# Mutations in a minibinder against a DUF1811 protein

The target is a DUF1811 domain-containing protein with this sequence: MNMPKRYSEMTTHELREEIGMLKERAVKAEQLGIVNEFDVLMRKIAMAHAYMTDMSKFQIGETYELVEEPGVFFTITYFNGVFAWGHKQSDSEEMGIPISLLKKK

Its binding site spans helices, strands and loops, mixing charged side chains with aromatic and aliphatic ones. An 86-residue minibinder meets it mainly through the binder's helices 2 and 4.

The starting design is: SLNKEEMREEIERIFKELEGADNETLIQAVVEAYAKLKQNGEVDVTKEELIELVISALNSKPDLPLTEPEEKEAIATLKFFLKKVQ

Predicted starting complex, target first:
């Protein structure tokens, strides 16, 4: 195809297909030791998942566990796009996390 | 090894090749190129400098400049994609 389709415009089926292709590329990058490419591909997968994630399942003021850092918790202060903005437990510095990387305790 | 000015030129080339793409797609393309260059020792630009260059390029497009929420989202997207790039 010509111009890459925006994740925000993809159906759930299209996003699943994109994730499948990204996973295949990530496996190859990992096998070849191309660490930076592998890491970027994993981040793309997380972003694609965020567009499939129902944002209404997350509430401002509530605390969620970080998928990538088990035992680390994050309290949402607001949303911007597919990012939840807030703070890690006991951390005053605000950060944004894709909603796909938050989970209920 | 690309310096800051050379990297800015590369970002502009990528944006031109992907004319019409949304900000997230443009960011992903630039980060992918940077990650490859960084892996090979072919760029002398920090992640922080890259973020500055990309935000500047996004604001310099012939479209409307980024609104404050769009800029914040772009910065978060860049930081997210660059987190583990070495």
């Amino acid at each position: 195809m010509n111009m890459p389709k925006r994740y925000s415009e993809m159906t759930t089926h299209e996003l699943r297909e994109e994730i499948g292709m990204l996973k295949e590329r990530a496996v190859k990058a990992e096998q070849l030791g191309i660490v930076n490419e592998f890491d970027v591909l994993m981040r793309k997968i997380a972003m694609a998942h965020a567009y499939m994630t129902d944002m209404s399942k997350f509430q401002i003021g509530e605390t969620y566990e970080l998928v990538e850092e088990p035992g680390v918790f994050f309290t949402i202060t607001y949303f911007n796009g597919v990012f939840a903005w807030g703070h890690k437990q006991s951390d005053s510095e605000e950060m944004g996390i894709p909603i796909s990387l938050l989970k209920k305790k | 090894s690309l310096n800051k000015e050379e990297m800015r030129e590369e970002i502009e080339r990528i944006f031109k090749e992907l004319e019409g793409a949304d900000n997230e797609t443009l960011i992903q393309a630039v980060v992918e190129a940077y990650a490859k260059l960084k892996q090979n020792g072919e760029v002398d630009v920090t992640k922080e400098e890259l973020i500055e260059l990309v935000i500047s390029a996004l604001n310099s497009k012939p479209d409307l400049p980024l609104t404050e929420p769009e800029e914040k989202e772009a910065i978060a997207t860049l930081k997210f994609f660059l987190k583990k790039v070495q």

All structures and binding effects described here are computed, and none is measured. Each design is built on, and compared with, the best so far, called the template.

## K84M

What happens when the binder's loop residue Lys84 becomes methionine?

Result: The design comes out behind in the prediction and is set aside. Both side chains rest against target Asp39, and methionine removes a positive charge near target Arg43. That apparent relief does not pay off, perhaps because lysine better suits the acidic Asp39.

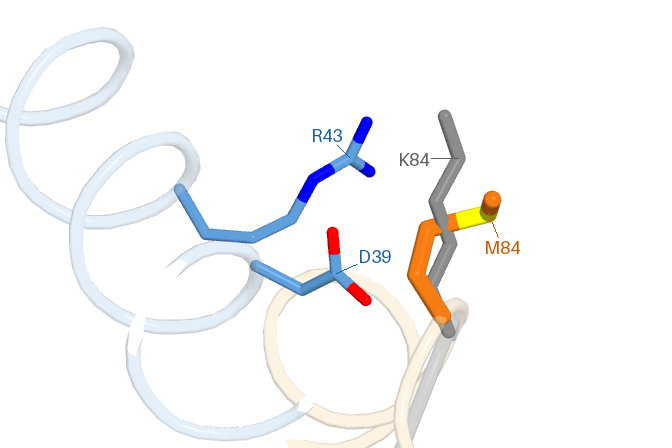
K84M beside target Asp39 and Arg43, with the old side chain gray, the new one orange and target residues blue. Each close-up shows one of several predicted models, with close polar atoms joined by dashes; the description keeps to bonds found in a majority of the models.

## Q28M

How does methionine fare in place of Gln28, in binder helix 2?

Result: The mutation is predicted to be beneficial and enters the template. Glutamine lies against target Lys44, while methionine also reaches target Tyr7. Nonpolar contact with that ring plausibly outweighs the loss of a salt bridge between binder Glu32 and target Arg25.

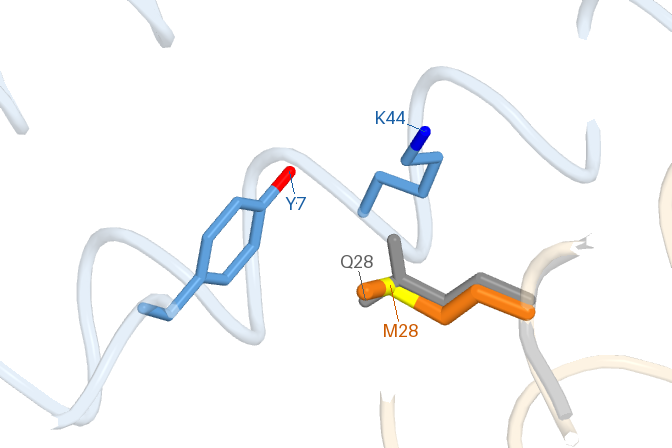
Q28M with target Tyr7 and Lys44.

## E73N

What follows from replacing Glu73, in binder helix 4, with asparagine?

Result: The predicted effect is positive, and Asn73 is carried forward. In the template, glutamate only grazes target Asn80 and Gly81. The shorter, neutral asparagine hydrogen-bonds to the Asn80 backbone and sits against target Phe83. Elsewhere, binder Leu18 meets target Pro4 and binder Glu32 regains target Arg25, although binder Phe80 loses contact with Phe83.

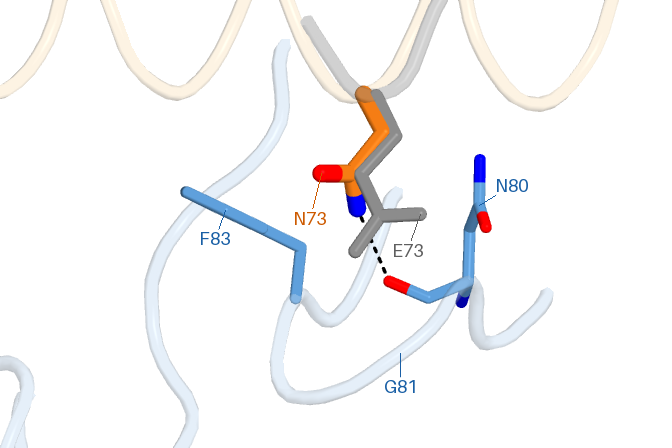
E73N with target Asn80, Gly81 and Phe83.

## N73K

How does lysine compare at the same position?

Result: It is predicted to be neutral, so Asn73 stays. Lysine leans on target Asn80 but gives up the backbone hydrogen bond and the contact with target Phe83. The earlier gain may therefore owe more to removing glutamate than to either interaction.

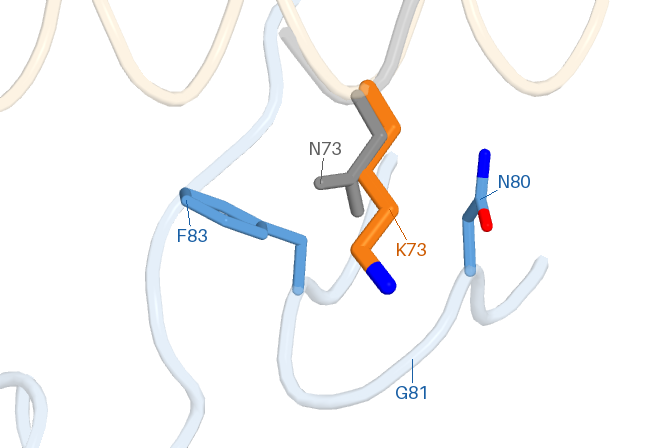
N73K with target Asn80, Gly81 and Phe83.

## D44E

What if the binder's loop residue Asp44 is lengthened to glutamate?

Result: The prediction hardly moves, and the template stands. Neither side chain makes lasting contact with the target, and the charge is conserved.

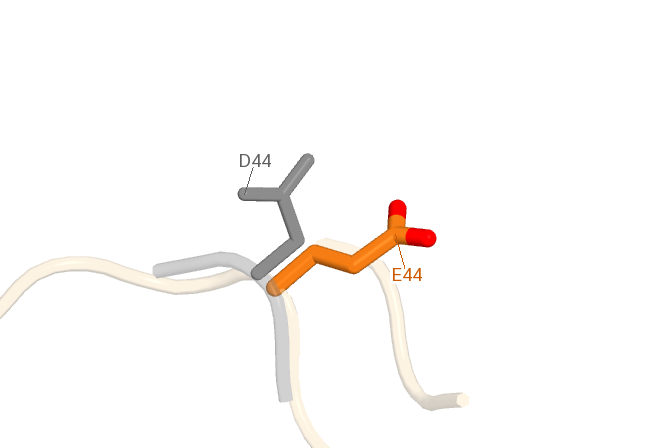
D44E, with no target residue near enough to draw.

## E32K+N73H

How does the binder fare with lysine for Glu32 in helix 2 and histidine for Asn73 in helix 4?

Result: It is far less likely to bind, by the model, and both mutations are dropped. In the template, Glu32 forms salt bridges with target Arg25 and Lys44, while Asn73 bonds to the backbone of target Asn80. The variant cannot be placed reliably on the target, so its contacts are unknown. Repulsion of Lys32 by the basic pair is a reasonable suspicion, but neither mutation is tested alone.

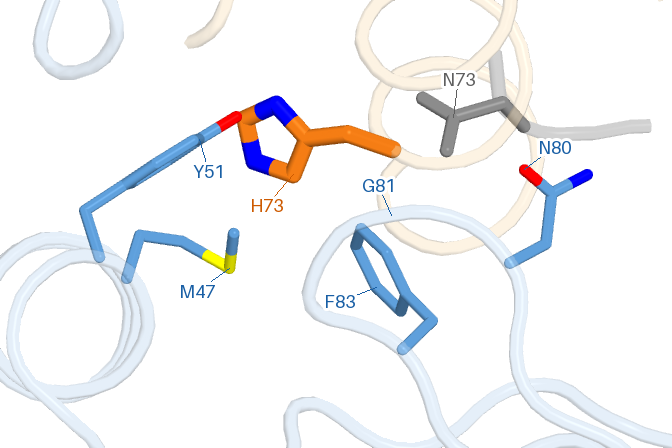
N73H with target Met47, Tyr51, Asn80, Gly81 and Phe83.

## E19L

What does leucine do in place of Glu19, in a binder loop?

Result: The design comes out level in the prediction and is not kept. Either residue merely brushes target Met3, which probably leaves leucine little surface to bury.

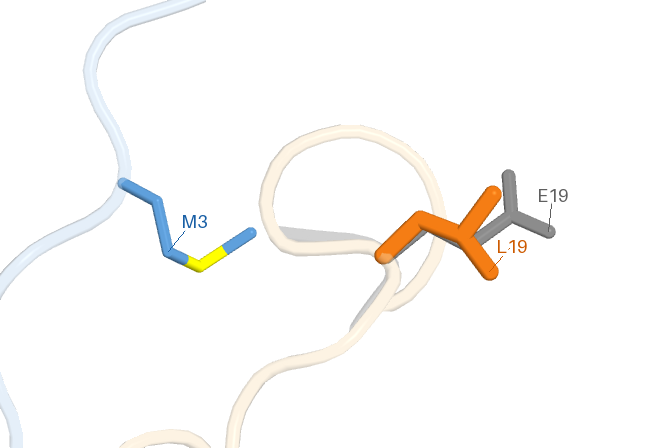
E19L with target Met3.

## A35M

What is the effect of enlarging Ala35, in binder helix 2, to methionine?

Result: The predicted effect is strongly negative, so alanine remains. Alanine nestles against target Asn36 and hydrogen-bonds to it through the backbone. Methionine spreads over target Asn36, Glu37 and Val40, but that bond disappears, as does the one from binder Gln39 to the backbone of target Val35. The bulk seems to disturb a close fit.

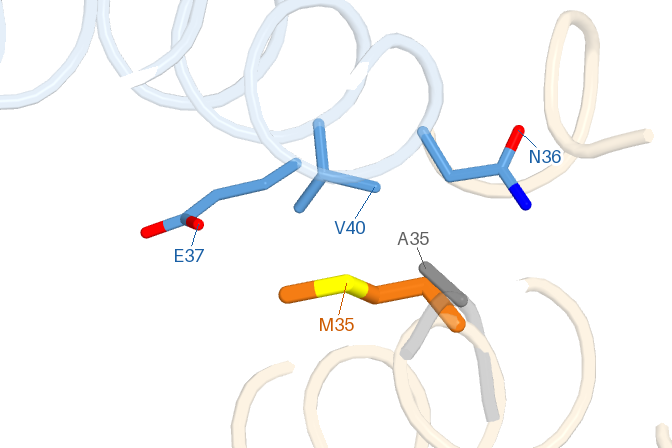
A35M with target Asn36, Glu37 and Val40.

## V31W

How does tryptophan perform in place of Val31, also in binder helix 2?

Result: The design is inferior by the score and is discarded. Valine sits firmly against target Val40, which tryptophan only skims. Binder Met28 and Phe81 gain contacts, but binder Glu24 loses target Tyr51 and binder Thr25 loses target Pro4, suggesting that the large ring shifts the helix on the target.

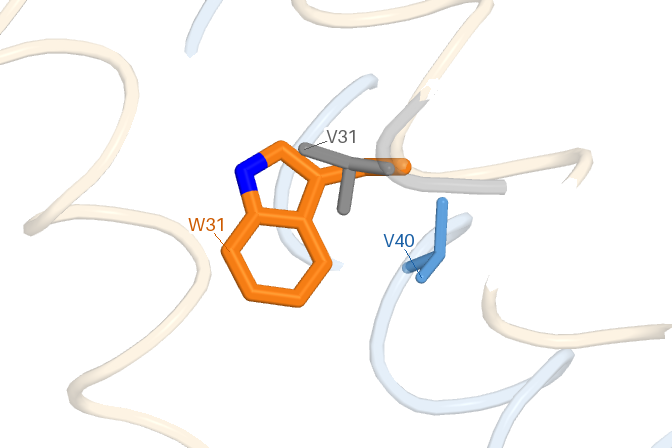
V31W with target Val40.

## D22E+K38Y

What happens when the binder's loop residue Asp22 becomes glutamate and Lys38, in helix 2, becomes tyrosine?

Result: The pair comes out far behind in the prediction, leaving the template unchanged. Glu22 keeps aspartate's contact with target Arg6 and adds hydrogen bonds to target Ser8 and the Tyr7 backbone. Position 38 scarcely reaches target Asn36 either way. Meanwhile, binder Val31 loses target Val40, and binder Gln39 and Asn73 lose their bonds to the backbones of target Val35 and Asn80. These losses may outweigh the new bonds, though neither mutation can be singled out.

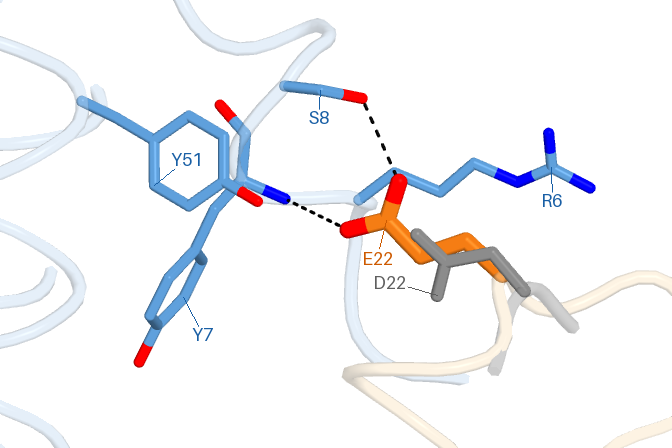
D22E with target Arg6, Tyr7, Ser8 and Tyr51.

## E24L+F81L

What if leucine replaces both Glu24 in binder helix 2 and Phe81 in helix 4?

Result: The design comes out ahead in the prediction and becomes the template. Leu24 gives up glutamate's hydrogen bond to target Tyr51 but lies against both that ring and target Tyr7. Leu81 retains phenylalanine's contacts with target Arg43 and Lys44 while losing Met47. Binder Ala35 also loses its hydrogen bond to target Asn36, and binder Lys83 its salt bridge to target Glu69. Nonpolar cover for the tyrosines could explain the gain, but the credit belongs to the pair.

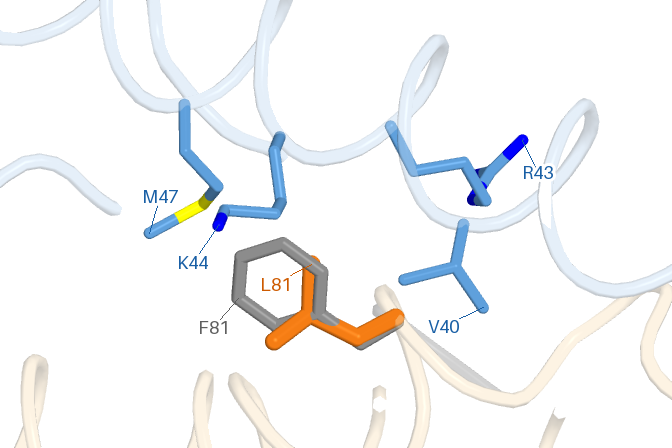
F81L with target Val40, Arg43, Lys44 and Met47.

## E32D

What comes of shortening Glu32, in binder helix 2, to aspartate?

Result: The predicted effect is negligible, and glutamate stays. Aspartate keeps the salt bridge to target Lys44 but loses the one to Arg25, while binder Ala35 recovers its bond to target Asn36. Charge appears to matter more here than reach.

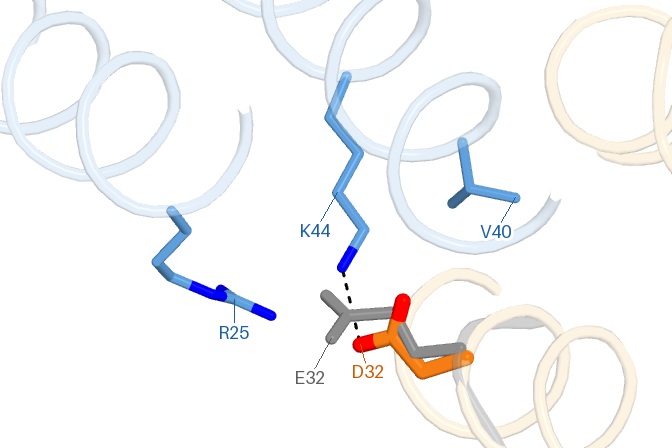
E32D with target Arg25, Val40 and Lys44.

## E17T

How does threonine fare in place of Glu17, in binder helix 1?

Result: The two are about equal by the score, so the template holds. A glancing contact with target Met3 gives way to packing against target Met1, at a chain end that may be too mobile to contribute much.

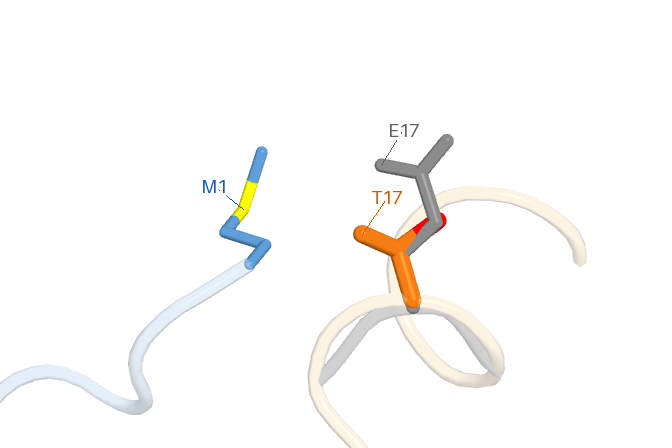
E17T with target Met1.

## K72H

What happens when Lys72, in binder helix 4, becomes histidine?

Result: The mutation is predicted to be neutral and is not adopted. Both residues hydrogen-bond to target Tyr78 and rest on target Trp85. Histidine trades the salt bridge with target Glu94 for a hydrogen bond to target Asn80 and packing against Tyr78, apparently an even exchange.

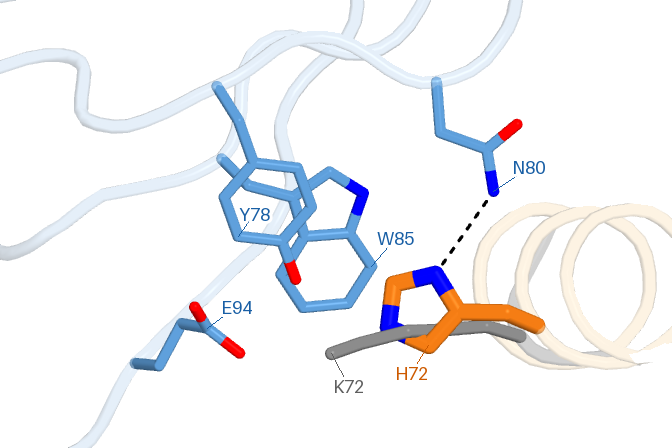
K72H with target Tyr78, Asn80, Trp85 and Glu94.

## Q86H

What does histidine do in place of the binder's C-terminal Gln86?

Result: The design is about as likely to bind, by the model, and Gln86 remains. Both residues hydrogen-bond to target Asn36 through their own backbone, which probably makes the side chain secondary.

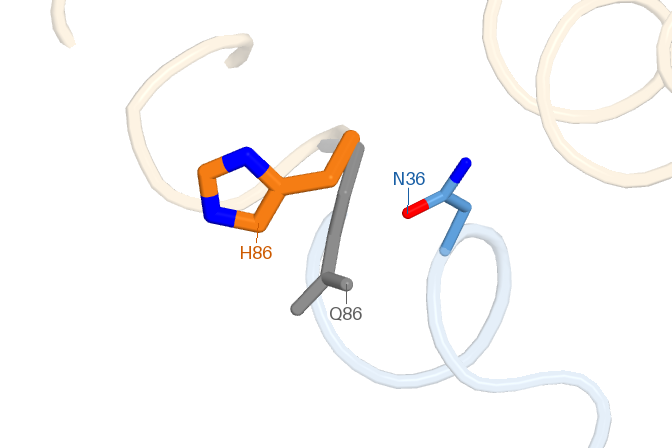
Q86H with target Asn36.

## V31I

How does isoleucine compare with Val31 in binder helix 2?

Result: The prediction is essentially unchanged, and valine is retained. Both branched side chains press against target Val40, so the position seems to accommodate a small extension, though not tryptophan's ring.

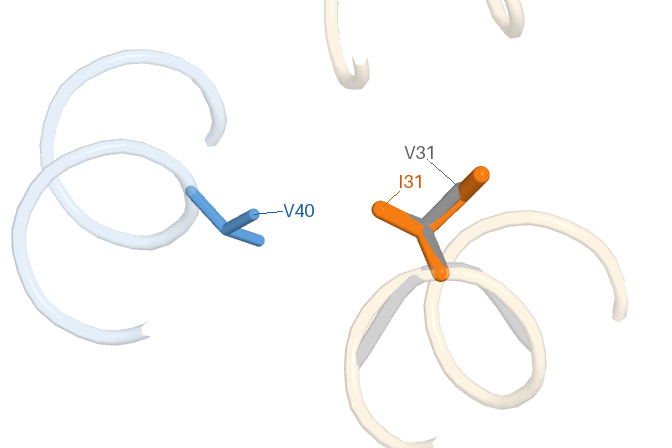
V31I with target Val40.

## The final design

The best design overall carries E24L+Q28M+E73N+F81L. It comes out far ahead of the start in the prediction, with a confidently modelled interface.

Its sequence is: SLNKEEMREEIERIFKELEGADNLTLIMAVVEAYAKLKQNGEVDVTKEELIELVISALNSKPDLPLTEPEEKNAIATLKFLLKKVQ

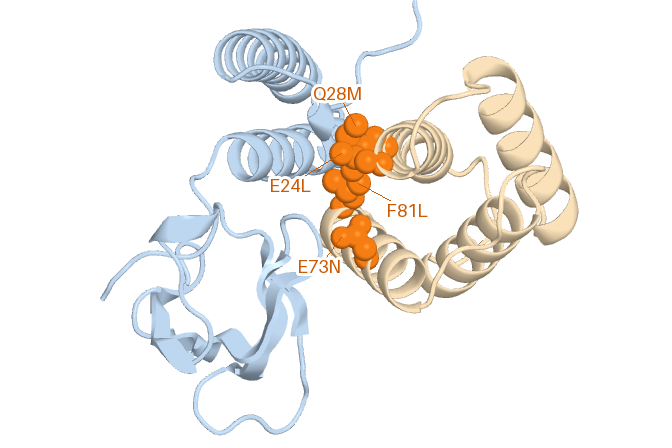
The final complex, with the target pale blue, the binder pale orange and side chains that differ from the start as orange spheres.

## What this target wants from a binder

On binder helix 2, the predictions favor nonpolar side chains against target Tyr7 and Tyr51: Met28, and Leu24 as tested together with Leu81. They also favor valine or isoleucine at 31, a small residue at 35, and an acid at 32 facing target Arg25 and Lys44.

On helix 4, they prefer asparagine or lysine to glutamate at 73 and accept lysine or histidine at 72. Binder Ala76, Thr77 and Phe80 cover the target's nonpolar surface around Phe83, though no mutation tests them. In the following loop, lysine is preferred to methionine at 84.

The predictions disfavor bulk at 31 and 35, as well as E32K+N73H and D22E+K38Y. New contacts appear to be worth little when they disturb the fit along target Val35, Asn36 and Val40.